The target is Cmr5, a bacterial CRISPR type III-B/RAMP module-associated protein: MTHPTLEQQRAQNAWDVSANYDKELVNIAKGLPALIMNSGLMQVLAFCHDKGGKHEKVATDLRQWLSTRRIGELNNADFNAVMQALLNAKPHDYQRINAEAFAWLKWLRQMAAARVKQ

The starting binder is a 126-residue nanobody (VHH): QVQLVETGGGLVQPGGSLRLSCTASGFPISTAFMNWVRQAPGKGLEWLSGIIGKKGFTYYADSVKGRFTISRDNAKNTLYLQMNSLQPDDTAVYFCAKPANPIFSVHGLSEANFYWGQGTQVTVSS

Computed backbone of the complex, before any changes:
Amino acid sequence: MTHPTLEQQRAQNAWDVSANYDKELVNIAKGLPALIMNSGLMQVLAFCHDKGGKHEKVATDLRQWLSTRRIGELNNADFNAVMQALLNAKPHDYQRINAEAFAWLKWLRQMAAARVKQ
Amino acid sequence: QVQLVETGGGLVQPGGSLRLSCTASGFPISTAFMNWVRQAPGKGLEWLSGIIGKKGFTYYADSVKGRFTISRDNAKNTLYLQMNSLQPDDTAVYFCAKPANPIFSVHGLSEANFYWGQGTQVTVSS
């Protein structure tokens, strides 16, 4: 039996969660990597949660993916649980979670854009 | 220029209370992850509490949960730490801190990754 690679899993998840993304959700997803690079993952998740609506939808999809990776204490997609897991993460695990977020968002923005063009 | 200035430390008896203040300049504290950290004599840095987001989501280390309360006044650009039920092992220099770059960990605190204030001394003794 062939198991999907991590890249294939990221791409498949991004394809599945973006099935009903509209143009606004796609634009939010396209902007998240730069926001995280400049402000940090915790600040961006808090910003999206405060703003609610479509920002929180994309942030929820990101948190759900991250929770499947089970790095450190990050095994629950609830906003408070993710924030606490990021807070508790040791430097190595924090870096792994950030890398995972960027790797998944790379696929999300491409897959979401492909969905809207259909 | 990011600057952080802590005040409000002092000598208290066990069971007492203190309120620390941190006045920030060079950035709005409402846009930052603001933290309290302490260093007891001869020990490393210990993260205590943080506040993040416009609505002010708060987080605490287990060692201070229920006794310490982080808050802020965005209009005064000031961060606070209310410390209740103080004990001798709370004796430390207390710092307010914010991340200097987007990749950080409160378990890997270093002067290079955070902006720090000068600190304020809290001494708890009978």

The site is mostly helical, with hydrophobic target residues such as M42, F79, M83, L87 and Y94 alongside polar ones such as D50 and N88. The nanobody meets it mainly through its CDR2 and CDR3 loops. Numbering runs sequentially along each chain, not by an antibody scheme, and residues belong to the binder unless marked as the target's.

However plausible they look, all structures and binding effects here are computed, not measured. Each round mutates the parent sequence, the best design so far, and is judged against it.

Should I prioritize S to K at position 105? This CDR3 serine hydrogen-bonds to the backbone of target A89 and rests against target P91.

Prediction: No, expected binding falls sharply, and serine stays. The variant cannot be placed on the target with confidence, so it is only a guess that the long, charged lysine lacks room.

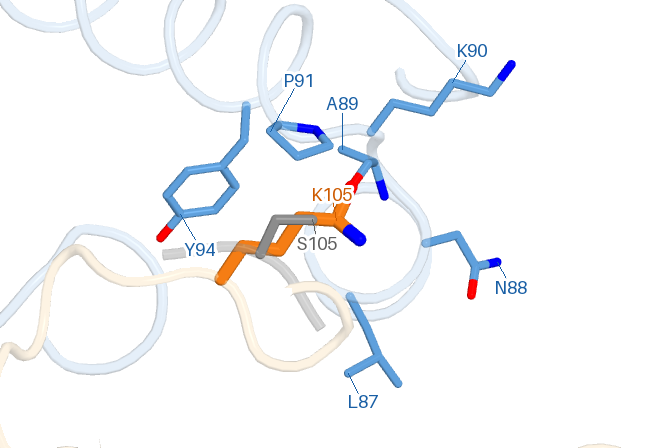
S to K at position 105 is shown near target L87, A89, P91 and Y94, with the old side chain gray, the new one orange and target residues blue. These views use one predicted model apiece and draw its polar contacts as dashes; the text goes by what most predictions agree on, which may be fewer bonds.

Do V to R at position 106 and G to M at position 108 reduce predicted affinity? In CDR3, V106 lies against target L87, while G108 only grazes target P91.

Prediction: No, modelled affinity increases, and both mutations enter the parent sequence. R106 contacts target L87 and N88 and forms a backbone-to-backbone hydrogen bond with that leucine. M108 covers target P91 and Y94, plausibly burying surface that glycine leaves open. Either mutation, or both, could account for the gain.

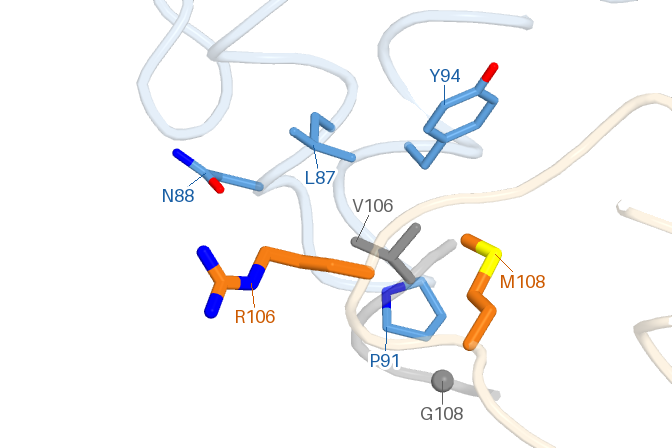
V to R at position 106 and G to M at position 108 appear with target L87, N88, P91 and Y94.

Is the variant with R to I at position 106 predicted to bind worse? The arginine touches target L87 and N88, with a main-chain hydrogen bond to the former.

Prediction: Yes, it is expected to bind worse, so arginine remains. Isoleucine still touches target L87 but loses the hydrogen bond and the contact with target N88. A short, branched side chain may be unable to span both residues.

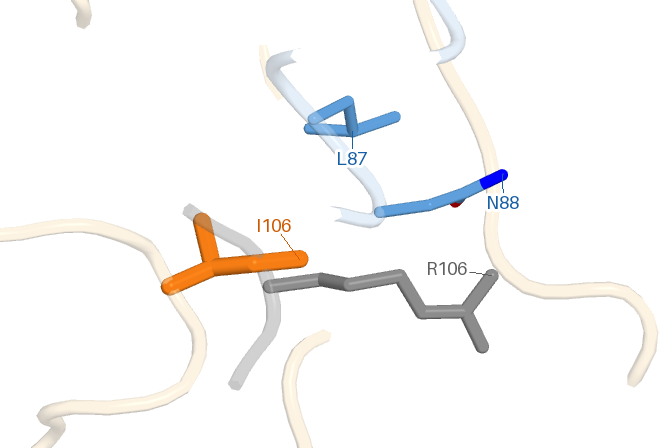
R to I at position 106 appears beside target L87 and N88.

What happens to predicted binding if I introduce K to Y at position 54? This CDR2 lysine hydrogen-bonds to target D50 through its backbone.

Prediction: Computed binding increases, and Y54 joins the parent sequence. The backbone bond persists, and neighboring K55 gains a hydrogen bond to the backbone of target D50. Tyrosine adds no contact of its own, so it may help by settling the loop.

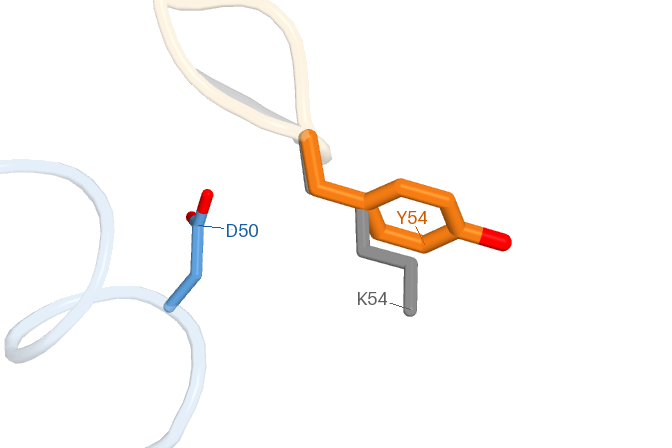
K to Y at position 54 appears beside target D50.

How does F to W at position 57 change expected binding? This CDR2 phenylalanine sits against target A46, H49, D50 and F79.

Prediction: It boosts modelled binding and is carried forward. Tryptophan stays against target H49 and F79 and hydrogen-bonds to target D50, although K55 loses its recently gained bond. A broad ring bearing an NH donor probably suits a patch that is both aromatic and acidic.

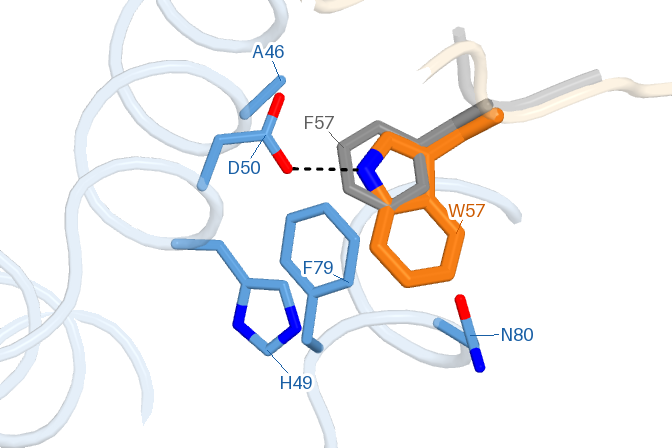
F to W at position 57 is shown among target A46, H49, D50 and F79.

Should I prioritize P to G at position 102 with M to F at position 108? In CDR3, P102 now touches target N38 and S39, and M108 covers target P91 and Y94.

Prediction: No, expected binding falls, and the pair is dropped. F108 keeps methionine's partners, while G102 only brushes the target. Glycine may loosen the loop, or the rigid ring may fit less well than methionine; this round cannot separate the two.

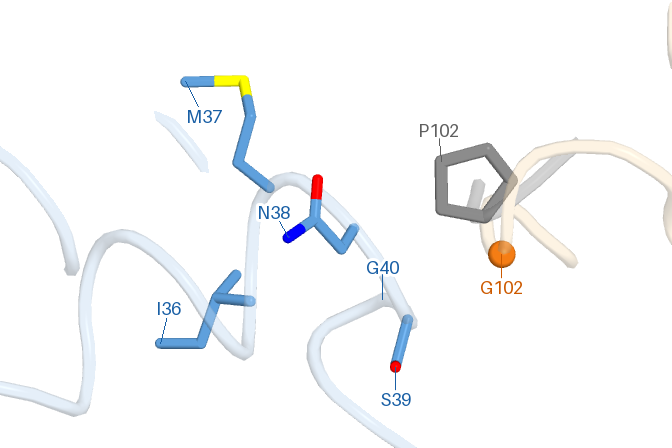
P to G at position 102 appears beside target I36 through G40.

Do Y to K at position 54 and W to Y at position 57 reduce predicted affinity? Both current residues hydrogen-bond to target D50, and W57 also leans on target H49 and F79.

Prediction: Yes, modelled affinity drops steeply, and neither is kept. K54 hardly reaches target D50. Y57 still bonds to that aspartate and touches target A46 and F79, but leaves target H49. Removing two individually helpful residues at once probably explains the size of the loss.

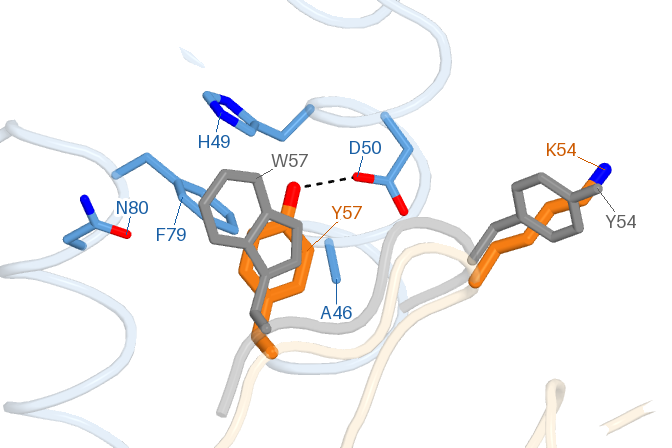
W to Y at position 57 and Y to K at position 54 appear with target A46, H49, D50 and F79.

Is a variant with K to R at position 55 and H to G at position 107 predicted to bind worse? K55 in CDR2 touches target D50 and bonds to it through its own backbone. H107 in CDR3 lies against target N88 and K90, hydrogen-bonding to the asparagine's backbone.

Prediction: Yes, it is expected to bind far worse and is set aside. No reliable bound arrangement emerges. Losing the histidine ring seems more disruptive than exchanging positive side chains, but neither mutation is tested alone.

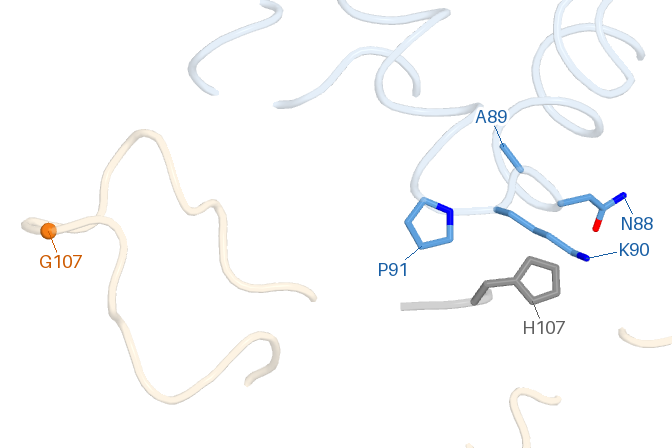
H to G at position 107 appears near target N88 through P91, with the variant overlaid on the earlier design's pose.

What happens if I introduce P to L at position 102 and I to E at position 103? The proline touches target N38 and S39, and its CDR3 neighbor rests on target Y94.

Prediction: Computed binding decreases, so the parent sequence stands. Both positions keep their partners, E103 adds a hydrogen bond to target N98, and Y59 adds one to target N80. These contacts do not explain the loss, though partly burying a charge could be costly.

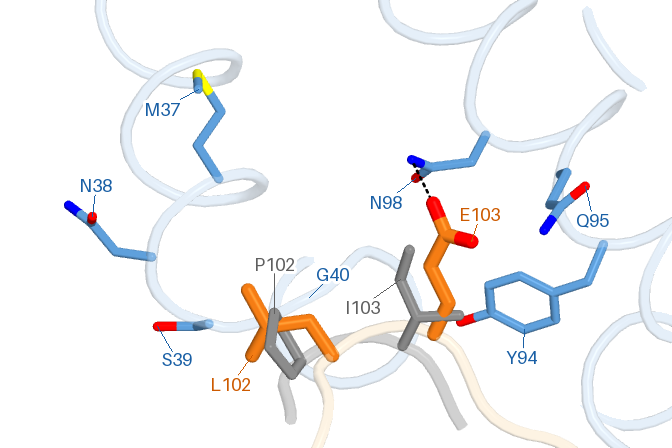
P to L at position 102 and I to E at position 103 appear with target N38, S39, Y94 and N98.

Briefly, how does S to N at position 105 change expected binding? The serine now sits against target L87 and bonds to the backbone of target A89.

Prediction: It severely erodes modelled binding and is discarded. Asparagine bonds to the backbones of target L86, L87 and A89 and touches target Y94. However, R106 loses its backbone bond, and F33 and I52 lose target M42 and M83, respectively. The larger side chain seems to gain its hydrogen bonds at the expense of the surrounding fit.

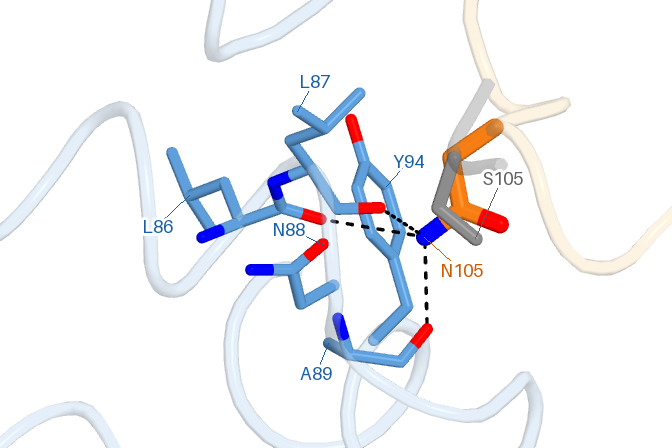
S to N at position 105 is shown among target L86, L87, A89 and Y94.

Is W to Q at position 57 with Y to M at position 59 worth prioritizing? W57 meets target H49, D50 and F79, while Y59, also in CDR2, lies across target M83, Q84 and L87.

Prediction: No, expected binding falls a long way, and both aromatics stay. Q57 keeps the bond to target D50 and contact with target F79 but loses target H49. M59 touches target M42 and L87, leaving target M83 and Q84. Flexible chains probably cover this surface less well than rings, though each mutation's share is unknown.

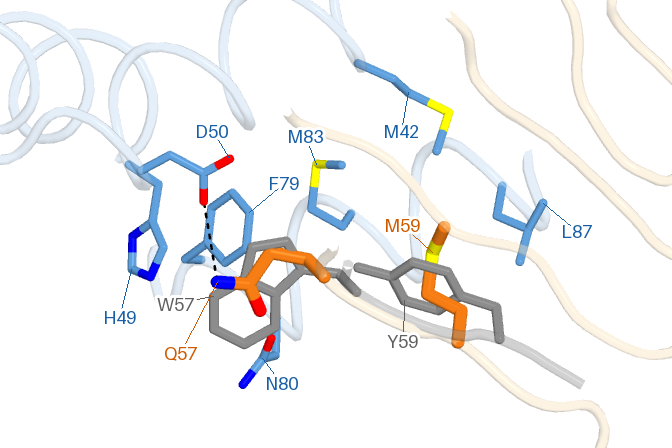
Y to M at position 59 and W to Q at position 57 appear with target M42, H49, D50, F79, M83 and L87.

Does Y to F at position 59 reduce predicted affinity? The tyrosine contacts target M83, Q84 and L87.

Prediction: Yes, modelled affinity decreases, so tyrosine is retained. Phenylalanine holds on to target M83 and L87 but not Q84, suggesting that the hydroxyl suits the polar edge of this hydrophobic patch.

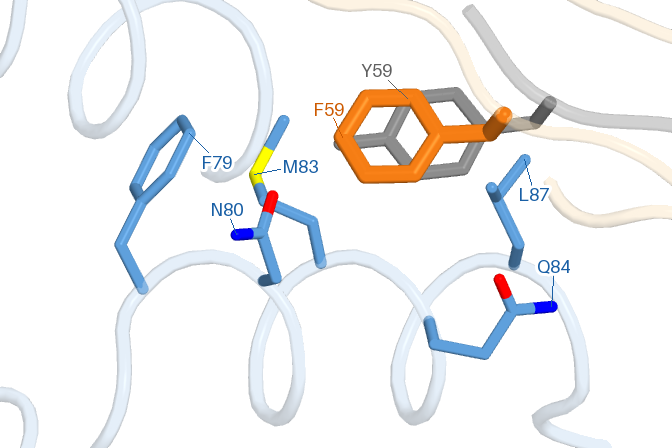
Y to F at position 59 appears beside target M83, Q84 and L87.

Is the variant with R to Y at position 106 predicted to bind worse? Arginine lies along target L87 and N88 and shares a backbone bond with the leucine.

Prediction: Yes, it is expected to bind much worse and is not adopted. Tyrosine finds no lasting contact, and I103 and S105 lose their hold on target Y94 and L87, respectively. The bulky ring may disturb how CDR3 sits.

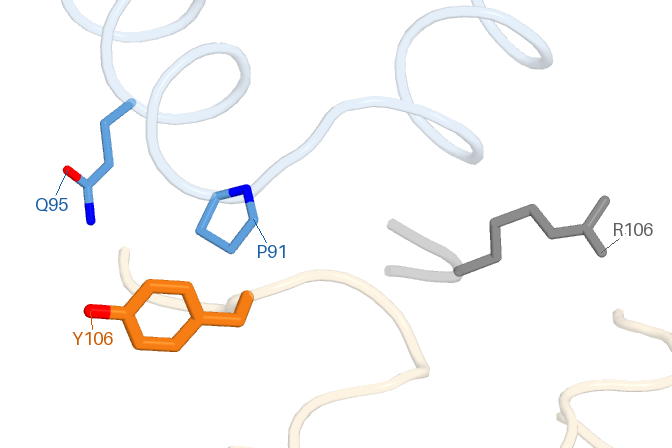
R to Y at position 106 appears with target P91 and Q95, with the old binder overlaid on the new pose.

What happens if I introduce W to Y at position 57 and M to F at position 108? W57 engages target H49, D50 and F79, and M108 rests on target P91 and Y94.

Prediction: Computed binding decreases greatly, leaving the parent sequence unchanged. Y57 retains tryptophan's partners and hydrogen bond, while F108 touches target P91 but loses target Y94. Both substitutions also occur in earlier unfavorable pairs, hinting at poorer fits, but neither is isolated.

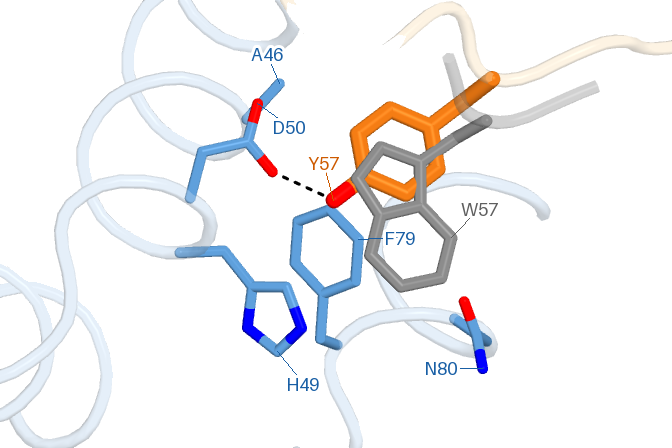
W to Y at position 57 is shown among target A46, H49, D50 and F79.

In short, how does R to G at position 106 change expected binding? Arginine supplies contacts with target L87 and N88, including the backbone bond.

Prediction: It erodes modelled binding heavily, and arginine stays. Glycine makes no stable contact, the nanobody shifts on the target, and Y59, I103 and S105 all lose contacts. As with isoleucine and tyrosine, the backbone bond disappears, suggesting that arginine's side chain helps position the main chain.

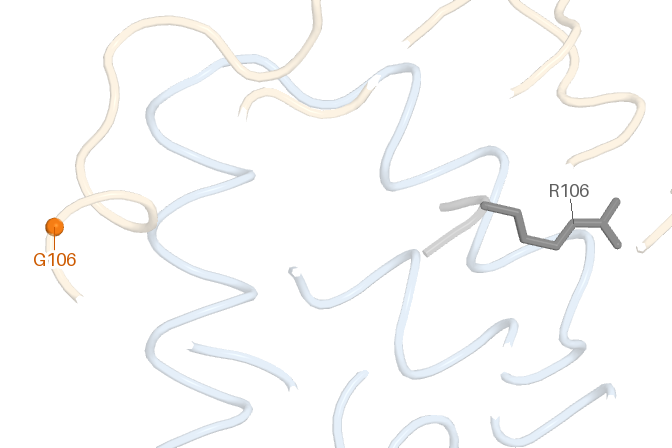
R to G at position 106 is shown with the old binder overlaid on the new pose and no target residue near enough to draw.

Should I prioritize P to A at position 102? The proline rests against target N38 and S39.

Prediction: There is no particular reason to, since expected binding is about the same, and proline stays. Alanine only skims target I36 through L41 and Y94, so proline's contacts probably contribute little.

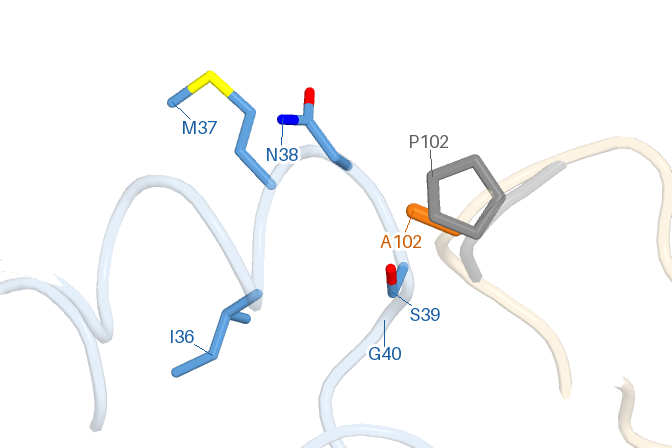
P to A at position 102 appears beside target I36 through G40.

Do Y to H at position 54 and F to L at position 114 reduce predicted affinity? Y54 bonds through its backbone to target D50, while F114 in CDR3 has no persistent target contact.

Prediction: No, modelled affinity increases, and both enter the parent sequence. H54 keeps the backbone bond, L114 likewise has no stable partner, and P102 loses target S39. The contacts do not explain the gain, and neither mutation can be credited alone.

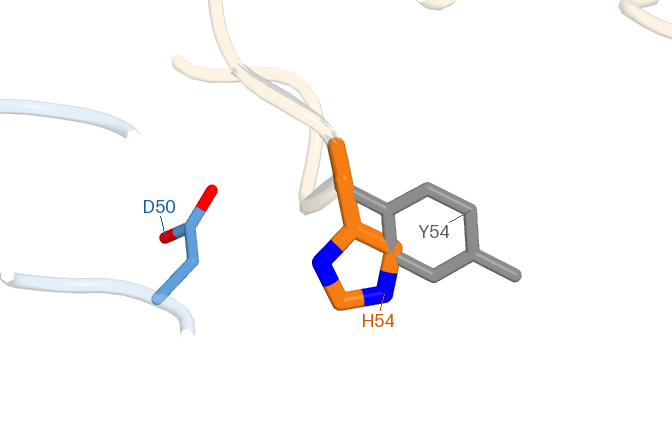
Y to H at position 54 appears beside target D50.

Is the variant with S to M at position 105 predicted to bind worse? Serine touches target L87 and hydrogen-bonds to the backbone of target A89.

Prediction: Yes, it is expected to bind far worse, so serine remains. Methionine makes no lasting contact, and R106 loses both its backbone bond and its contact with target N88. Together with lysine and asparagine, this points to a space too tight for larger side chains, whatever their chemistry.

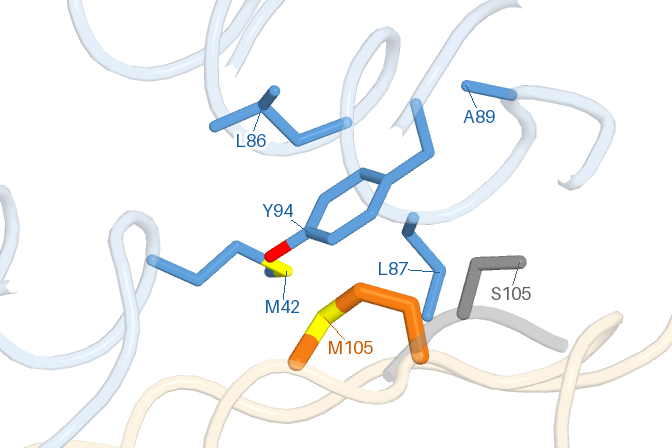
S to M at position 105 is shown among target M42, L86, L87, A89 and Y94.

The best design overall comes from round 17: QVQLVETGGGLVQPGGSLRLSCTASGFPISTAFMNWVRQAPGKGLEWLSGIIGHKGWTYYADSVKGRFTISRDNAKNTLYLQMNSLQPDDTAVYFCAKPANPIFSRHMLSEANLYWGQGTQVTVSS

It carries K to H at position 54, F to W at position 57, V to R at position 106, G to M at position 108 and F to L at position 114. It is predicted to bind far better than the starting nanobody, with a confidently modelled interface.

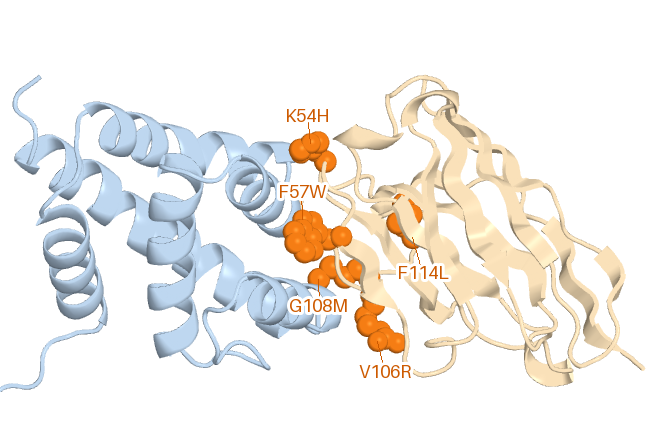
The final complex is shown with the target pale blue, the binder pale orange and side chains that differ from the start as orange spheres.

What does this target want from a binder?

In CDR2, the predictions favor aromatics that also carry a polar group: tryptophan at 57 for target H49, D50 and F79, and tyrosine at 59 for target M83, Q84 and L87. Positions 54 and 55 hold target D50 through their backbones, with tyrosine, or histidine alongside L114, preferred to lysine at 54. F33, W47 and I52, never mutated here, add hydrophobic contact around target M42, M83 and L87.

In CDR3, they favor a small serine at 105 against the backbone of target A89, and arginine at 106 along target L87 and N88. Hydrophobic I103 and M108 on target Y94, and H107 on target N88, also look useful, though only paired mutations support them. Position 102 tolerates alanine.

The predictions argue against enlarging residue 105, putting a short or aromatic residue at 106, shrinking W57 or removing the hydroxyl of Y59. They do not reward extra hydrogen bonds that come at the cost of the surrounding fit.